Interviewer: How does a binder grip a surface where greasy side chains on strands lie beside charged loops? That is the problem this site on bacterial ferrous iron transport protein A poses for a nanobody.

The target sequence is: MPEPSDATLGQLRGKQVVVRLRTADPDRTWDLNAELASNDHTWLQLRNPRAGQRTFAVRRDMVVDIEPGKSAAGAVAG

The starting nanobody is: QVQLQESGGGLVQPGGSLRLSCAASGTDFKFSLMGWYRQAPGKERELVASIGGNGETKYAESVEGRFTISRDNVKNTLYLQMNSLKPEDTAMYYCRDLFKDSWGQGTQVTVSS

Designer: It has to cover the nonpolar groups while leaving the charges with partners or access to water. Every structure and outcome here is a computer prediction, with binding judged by a model's interface score rather than measured. Numbering runs sequentially along each chain, not by an antibody scheme.

Interviewer: Each step modifies the parent sequence, the best design so far. The first is Glu56Trp in CDR2, where the glutamate only grazes target Trp30 and Asp31. What happens?

Designer: The variant is inferior by the score, so the parent stays. The model cannot place it reliably on the target, leaving no contacts to explain why.

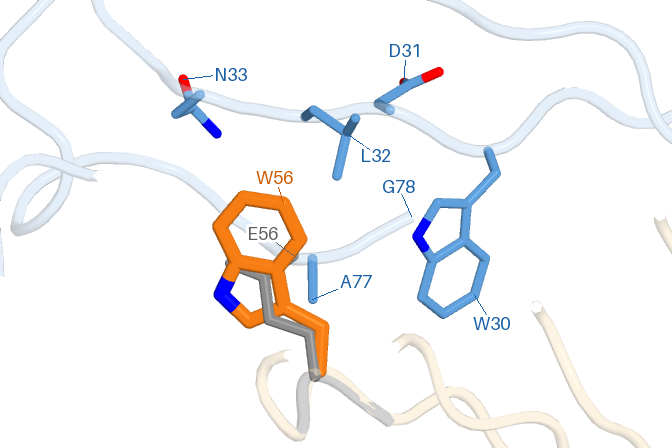
Glu56Trp overlaid on the parent's pose near target Trp30 and Asp31, with the old side chain gray, the new one orange and target residues blue. Throughout, dashed lines are the polar contacts of just the one model drawn; some don't hold up in repeat predictions, and the text doesn't count them.

Interviewer: What about Gly52Leu/Gly55Asp/Phe99Tyr? In CDR2, Gly52 brushes target Trp30 and Gly55 has no lasting partner. In CDR3, Phe99 rests against target Leu21 and Met62.

Designer: This is superior by the score, and all three substitutions carry forward. Leu52 meets target Leu21 and Trp30, while Asp55 remains unpartnered. Tyr99 lies against target Arg59 and Met62 and hydrogen bonds to Arg59 and Asp61. Binder Phe31 also picks up target Trp43 and Ala57. Added nonpolar contact and the new hydroxyl may both help, but the credit cannot be divided.

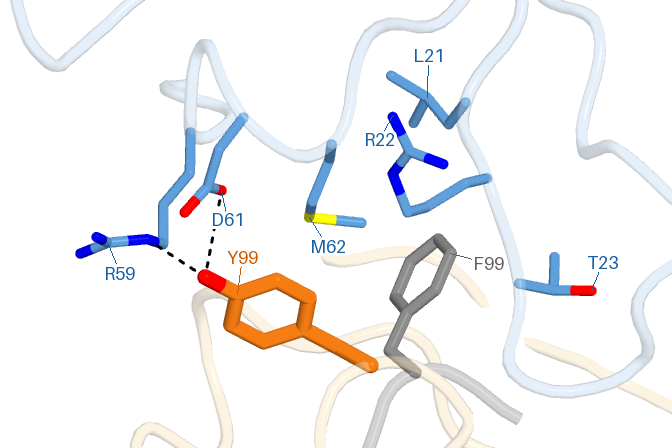
Phe99Tyr beside target Leu21, Arg59, Asp61 and Met62.

Interviewer: Next is Phe31Val/Arg96Tyr/Leu98Val. Phe31 in CDR1 has those new contacts. In CDR3, Arg96 touches target Ala24 and forms a salt bridge with Asp25, while Leu98 leans on target Thr23 and shares a backbone hydrogen bond with Ala24.

Designer: The combination is predicted to be severely damaging and is dropped. No dependable binding arrangement emerges. Losing the positive charge or shrinking either nonpolar side chain could be responsible.

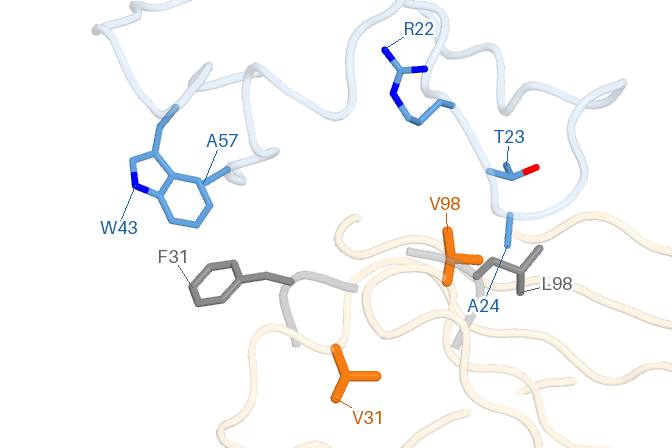
Leu98Val and Phe31Val overlaid on the parent's pose, with target Thr23, Ala24, Trp43 and Ala57.

Interviewer: And Phe31His alone, changing the ring that sits against target Trp43 and Ala57?

Designer: That is predicted to be advantageous, and His31 joins the parent sequence. It keeps both partners, although binder Leu33 loses target Thr23 and binder Tyr99 loses its hydrogen bond to target Arg59. A smaller, more polar ring may suit this spot, but the contacts do not explain the gain.

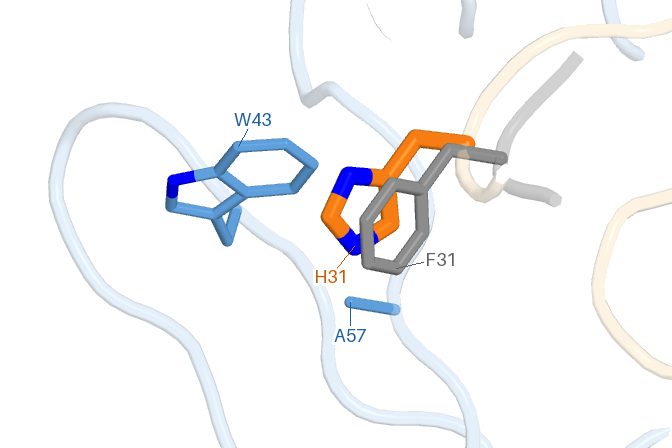
Phe31His with target Trp43 and Ala57.

Interviewer: Binder Tyr99 now lies against target Arg22 and Met62 and hydrogen bonds to Asp61. What does Tyr99Asn do?

Designer: It is far inferior by the score, so tyrosine stays. The model finds no convincing complex. Asparagine can form hydrogen bonds too, which suggests that the ring's reach and broad surface are what is missing.

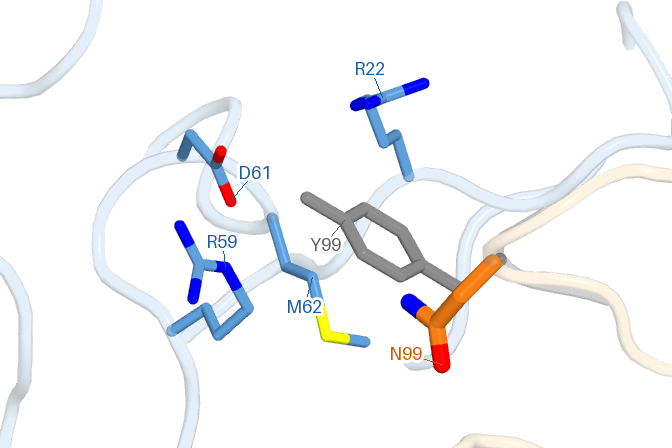
Tyr99Asn superimposed on the parent's pose near target Arg22, Asp61 and Met62.

Interviewer: Consider Leu33Phe/Leu98Val/Tyr99Asp. Leu33 in CDR1 touches target Trp30, and the two CDR3 residues have the contacts already described.

Designer: Heavy damage is predicted, and the parent is kept. The variant has no reliable placement. Aspartate removes the ring and could put a negative charge near target Asp61, though either accompanying substitution might also fit poorly.

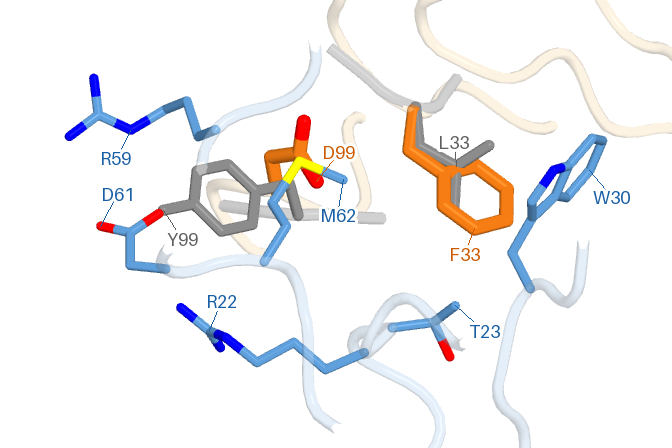
Tyr99Asp and Leu33Phe laid onto the parent's pose, with target Trp30, Asp61 and Met62.

Interviewer: What if Tyr99Phe simply removes the hydroxyl from the residue that bonds to target Asp61?

Designer: It is predicted to be tolerated, scoring about level, and the parent keeps Tyr99. Phe99 contacts target Leu21 and Met62. Binder Leu33 and Leu52 gain target Thr23 and Leu32 respectively, while binder Lys58 loses a hydrogen bond to the backbone of target Asp31. The ring appears to matter more than the hydroxyl.

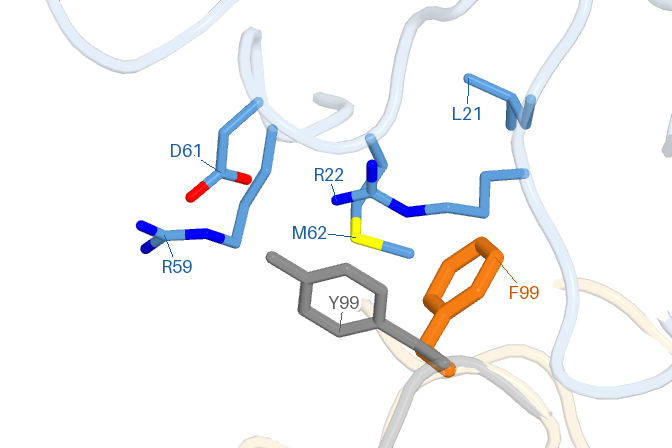
Tyr99Phe among target Leu21, Arg22, Asp61 and Met62.

Interviewer: How does Lys58Arg/Leu98Ile/Asp101Ala fare? In the parent, Lys58 of CDR2 makes that backbone bond and rests on target Trp30. Leu98 engages target Thr23 and Ala24, and Asp101 of CDR3 also touches that alanine.

Designer: By the score it is greatly inferior, and it is discarded. Arg58 and Ile98 preserve their predecessors' contacts, but Ala101 hardly reaches target Ala24. Binder Asp55 gains a salt bridge to target Arg54. Meanwhile, framework Tyr37 loses its hydrogen bond to target Asp25, and binder Leu52 and Asn54 part from target Leu21 and Phe56 respectively. These scattered losses may outweigh the gain, with no single substitution clearly to blame.

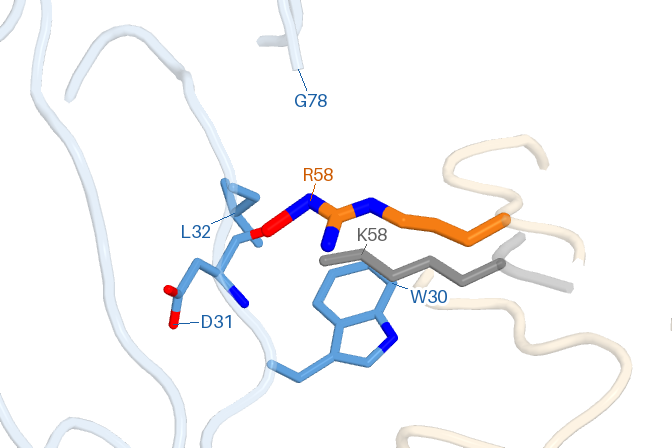
Lys58Arg next to target Trp30, Asp31 and Leu32.

Interviewer: Then comes Leu33Arg/Ile51Phe/Tyr99Met. Leu33 contacts target Trp30, which Ile51 of CDR2 merely skims, and Tyr99 meets target Arg22, Asp61 and Met62.

Designer: This step is predicted to be very damaging, and nothing carries forward. No trustworthy pose results. A charge in a nonpolar contact, extra bulk at position 51 and the missing ring at 99 are all plausible causes.

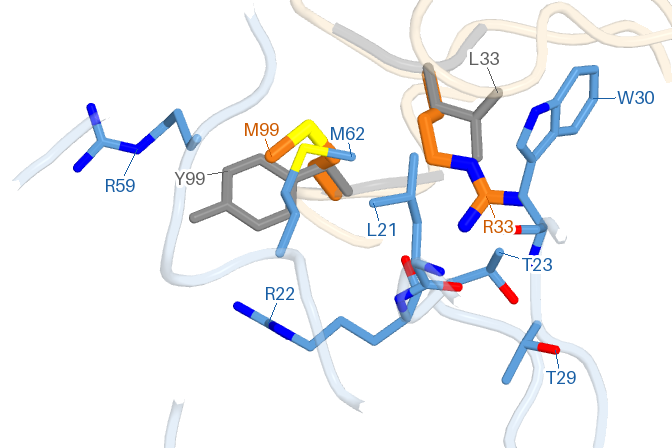
Tyr99Met and Leu33Arg overlaid on the parent's pose near target Leu21, Trp30 and Met62.

Interviewer: What about Leu33Ile, at that same contact with target Trp30?

Designer: The prediction is that it is tolerated, with no real change, so Leu33 remains. Ile33 reaches target Leu21 and Met62 as well as Trp30, but binder Ser50 loses contact with that tryptophan and binder Lys58 loses its bond to target Asp31. The gains and losses may cancel.

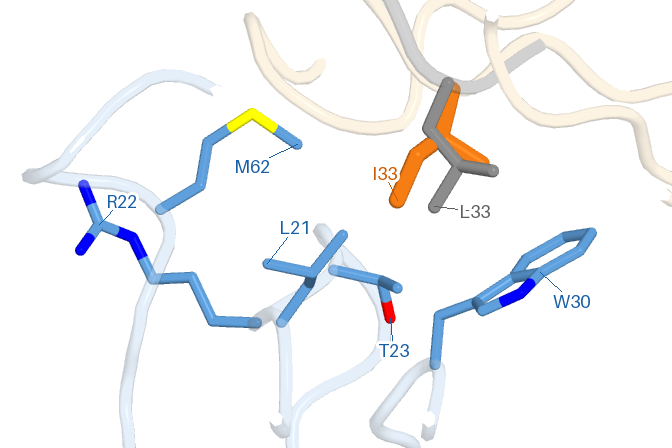
Leu33Ile with target Leu21, Trp30 and Met62.

Interviewer: Take Thr57Lys/Leu98Lys/Tyr99Phe. Thr57 in CDR2 has only glancing contact with target Trp30. Leu98 still lies along target Thr23 and Ala24, and Tyr99 by target Arg22, Asp61 and Met62.

Designer: It is far inferior by the score and is set aside. Its placement is uncertain. Since Tyr99Phe alone is tolerated, suspicion falls on one or both lysines, perhaps the one replacing leucine's nonpolar contact.

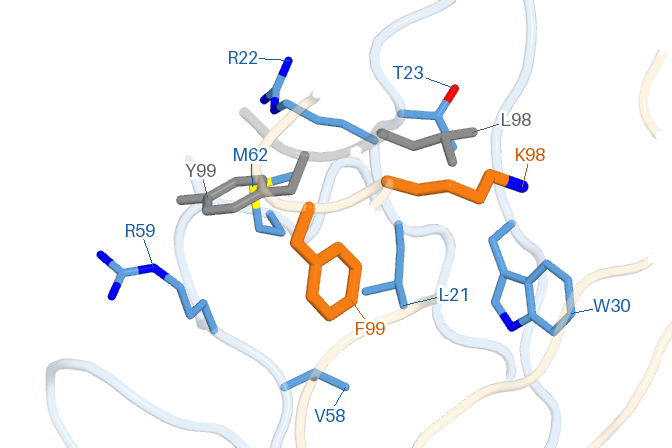
Tyr99Phe and Leu98Lys near target Arg22, Thr23 and Met62.

Interviewer: Asn54 in CDR2 sits against target Phe56. What follows from Asn54Ile?

Designer: The substitution is predicted to be strongly damaging, so asparagine stays. The nanobody shifts, and Ile54 finds no stable partner. Binder Asp55 pairs with target Arg54, but binder Tyr37, Leu52 and Leu98 lose, respectively, the hydrogen bond to target Asp25 and the contacts with Leu21 and Thr23. Asparagine may allow a loop shape that branched isoleucine resists.

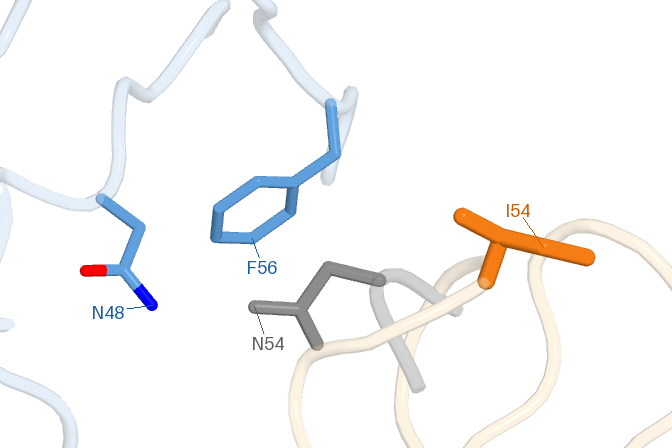
Asn54Ile with target Asn48 and Phe56.

Interviewer: And Arg96His/Tyr99Leu/Asp101Thr? These CDR3 residues supply the salt bridge to target Asp25, the ring against target Arg22 and Met62, and contact with target Ala24.

Designer: The parent is far superior by the score and is retained. The variant yields no credible complex. Histidine is shorter than arginine and mostly neutral, and leucine lacks a ring, so several interactions may weaken together.

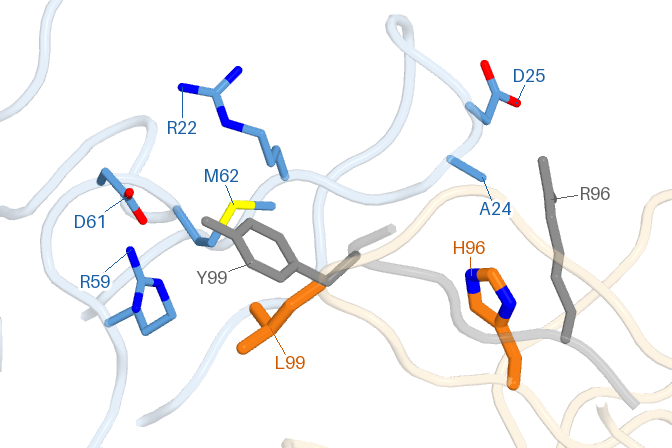
Tyr99Leu and Arg96His beside target Arg22, Ala24, Asp25 and Met62.

Interviewer: How about Leu33Ser, again replacing the leucine against target Trp30?

Designer: Severe damage is predicted, and leucine stays. The model settles on no clear pose. With isoleucine tolerated here, the likely explanation is that small, polar serine offers the tryptophan too little nonpolar surface.

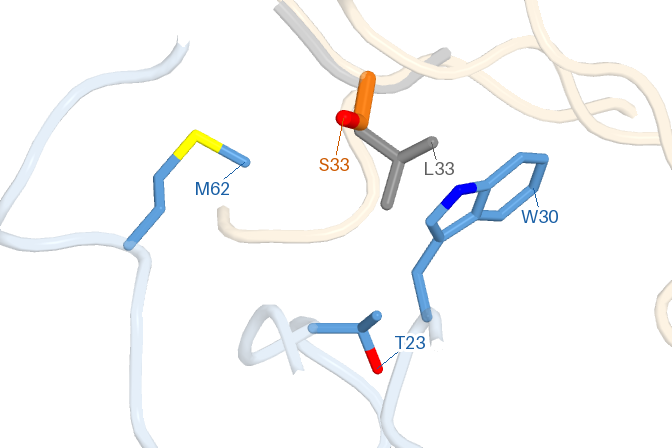
Leu33Ser superimposed on the parent's pose, with target Thr23, Trp30 and Met62.

Interviewer: What does Arg96Gln do by itself, given the arginine's contact with target Ala24 and salt bridge to Asp25?

Designer: It is markedly inferior by the score, a large loss, so Arg96 remains. No binding mode is reliable. Glutamine is polar but shorter and uncharged, suggesting that the interface depends on the charge pair.

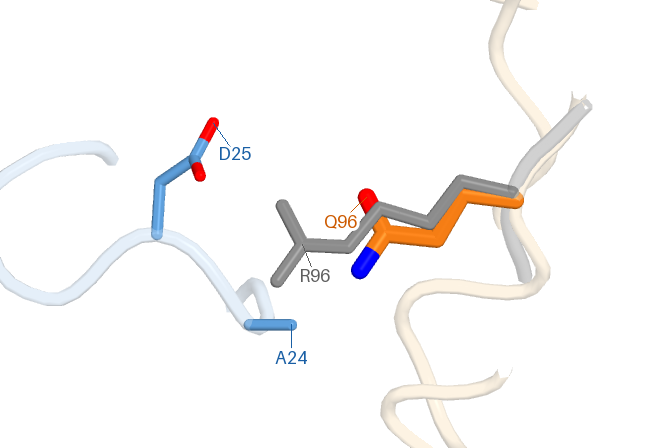
Arg96Gln laid onto the parent's pose near target Ala24 and Asp25.

Interviewer: Now Glu56Trp on the current parent, where the glutamate rests on target Trp30 and hydrogen bonds to target Asn48. What is the result?

Designer: Here it is predicted to be advantageous, and it is kept. Trp56 nestles among target Trp30, Leu32, Ala34, Leu46, Arg47, Asn48 and Phe56, and hydrogen bonds to the backbone of target Asn33. Binder Asp55 gains contact and a backbone hydrogen bond with target Asn48, plus a salt bridge to target Arg54. Binder Tyr37 gives up its bond to target Asp25, and binder Asn54 and Leu98 leave target Phe56 and Thr23 respectively.

Burying the large ring probably outweighs those losses. The same substitution is inferior in the starting design, so the intervening changes may position CDR2 to accommodate it, though which of them matters is unresolved.

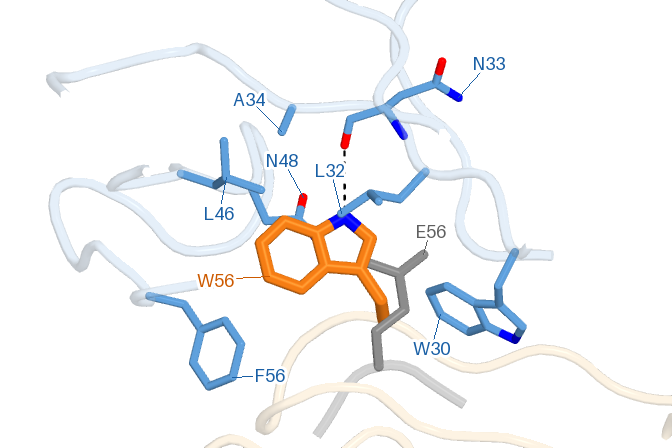
Glu56Trp among target Trp30, Leu32, Asn33, Leu46, Asn48 and Phe56.

Interviewer: Which design is best overall?

Designer: The one carrying Phe31His/Gly52Leu/Gly55Asp/Glu56Trp/Phe99Tyr. It is far superior to the start by the score, and its interface is modelled with confidence.

Its sequence is: QVQLQESGGGLVQPGGSLRLSCAASGTDFKHSLMGWYRQAPGKERELVASILGNDWTKYAESVEGRFTISRDNVKNTLYLQMNSLKPEDTAMYYCRDLYKDSWGQGTQVTVSS

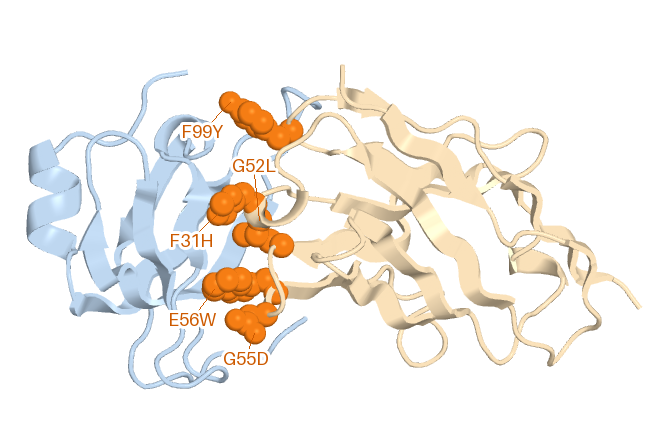
The whole final complex, with the target pale blue, the binder pale orange and side chains that differ from the start as orange spheres.

Interviewer: What does this target want from a binder?

Designer: The predictions favor nonpolar cover around target Trp30, Leu32 and Phe56, supplied by leucine or isoleucine at binder position 33, Leu52 and, once the other substitutions are present, Trp56. They favor an aromatic ring at binder position 99 against target Met62, either tyrosine or phenylalanine, and histidine over phenylalanine at 31 beside target Trp43.

Among polar contacts, binder Arg96 paired with target Asp25 has the strongest support. The bonds from binder Lys58 and Leu98 to the target's backbone and the salt bridge from binder Asp55 accompany the best design, but also appear in a much inferior one.

The predictions argue against neutralizing position 96, putting small polar residues at 33 or 99, or replacing Asn54 with isoleucine just because its neighbor on the target is greasy. They also favor judging each substitution in its surroundings, since one that is damaging in one parent can be advantageous in another.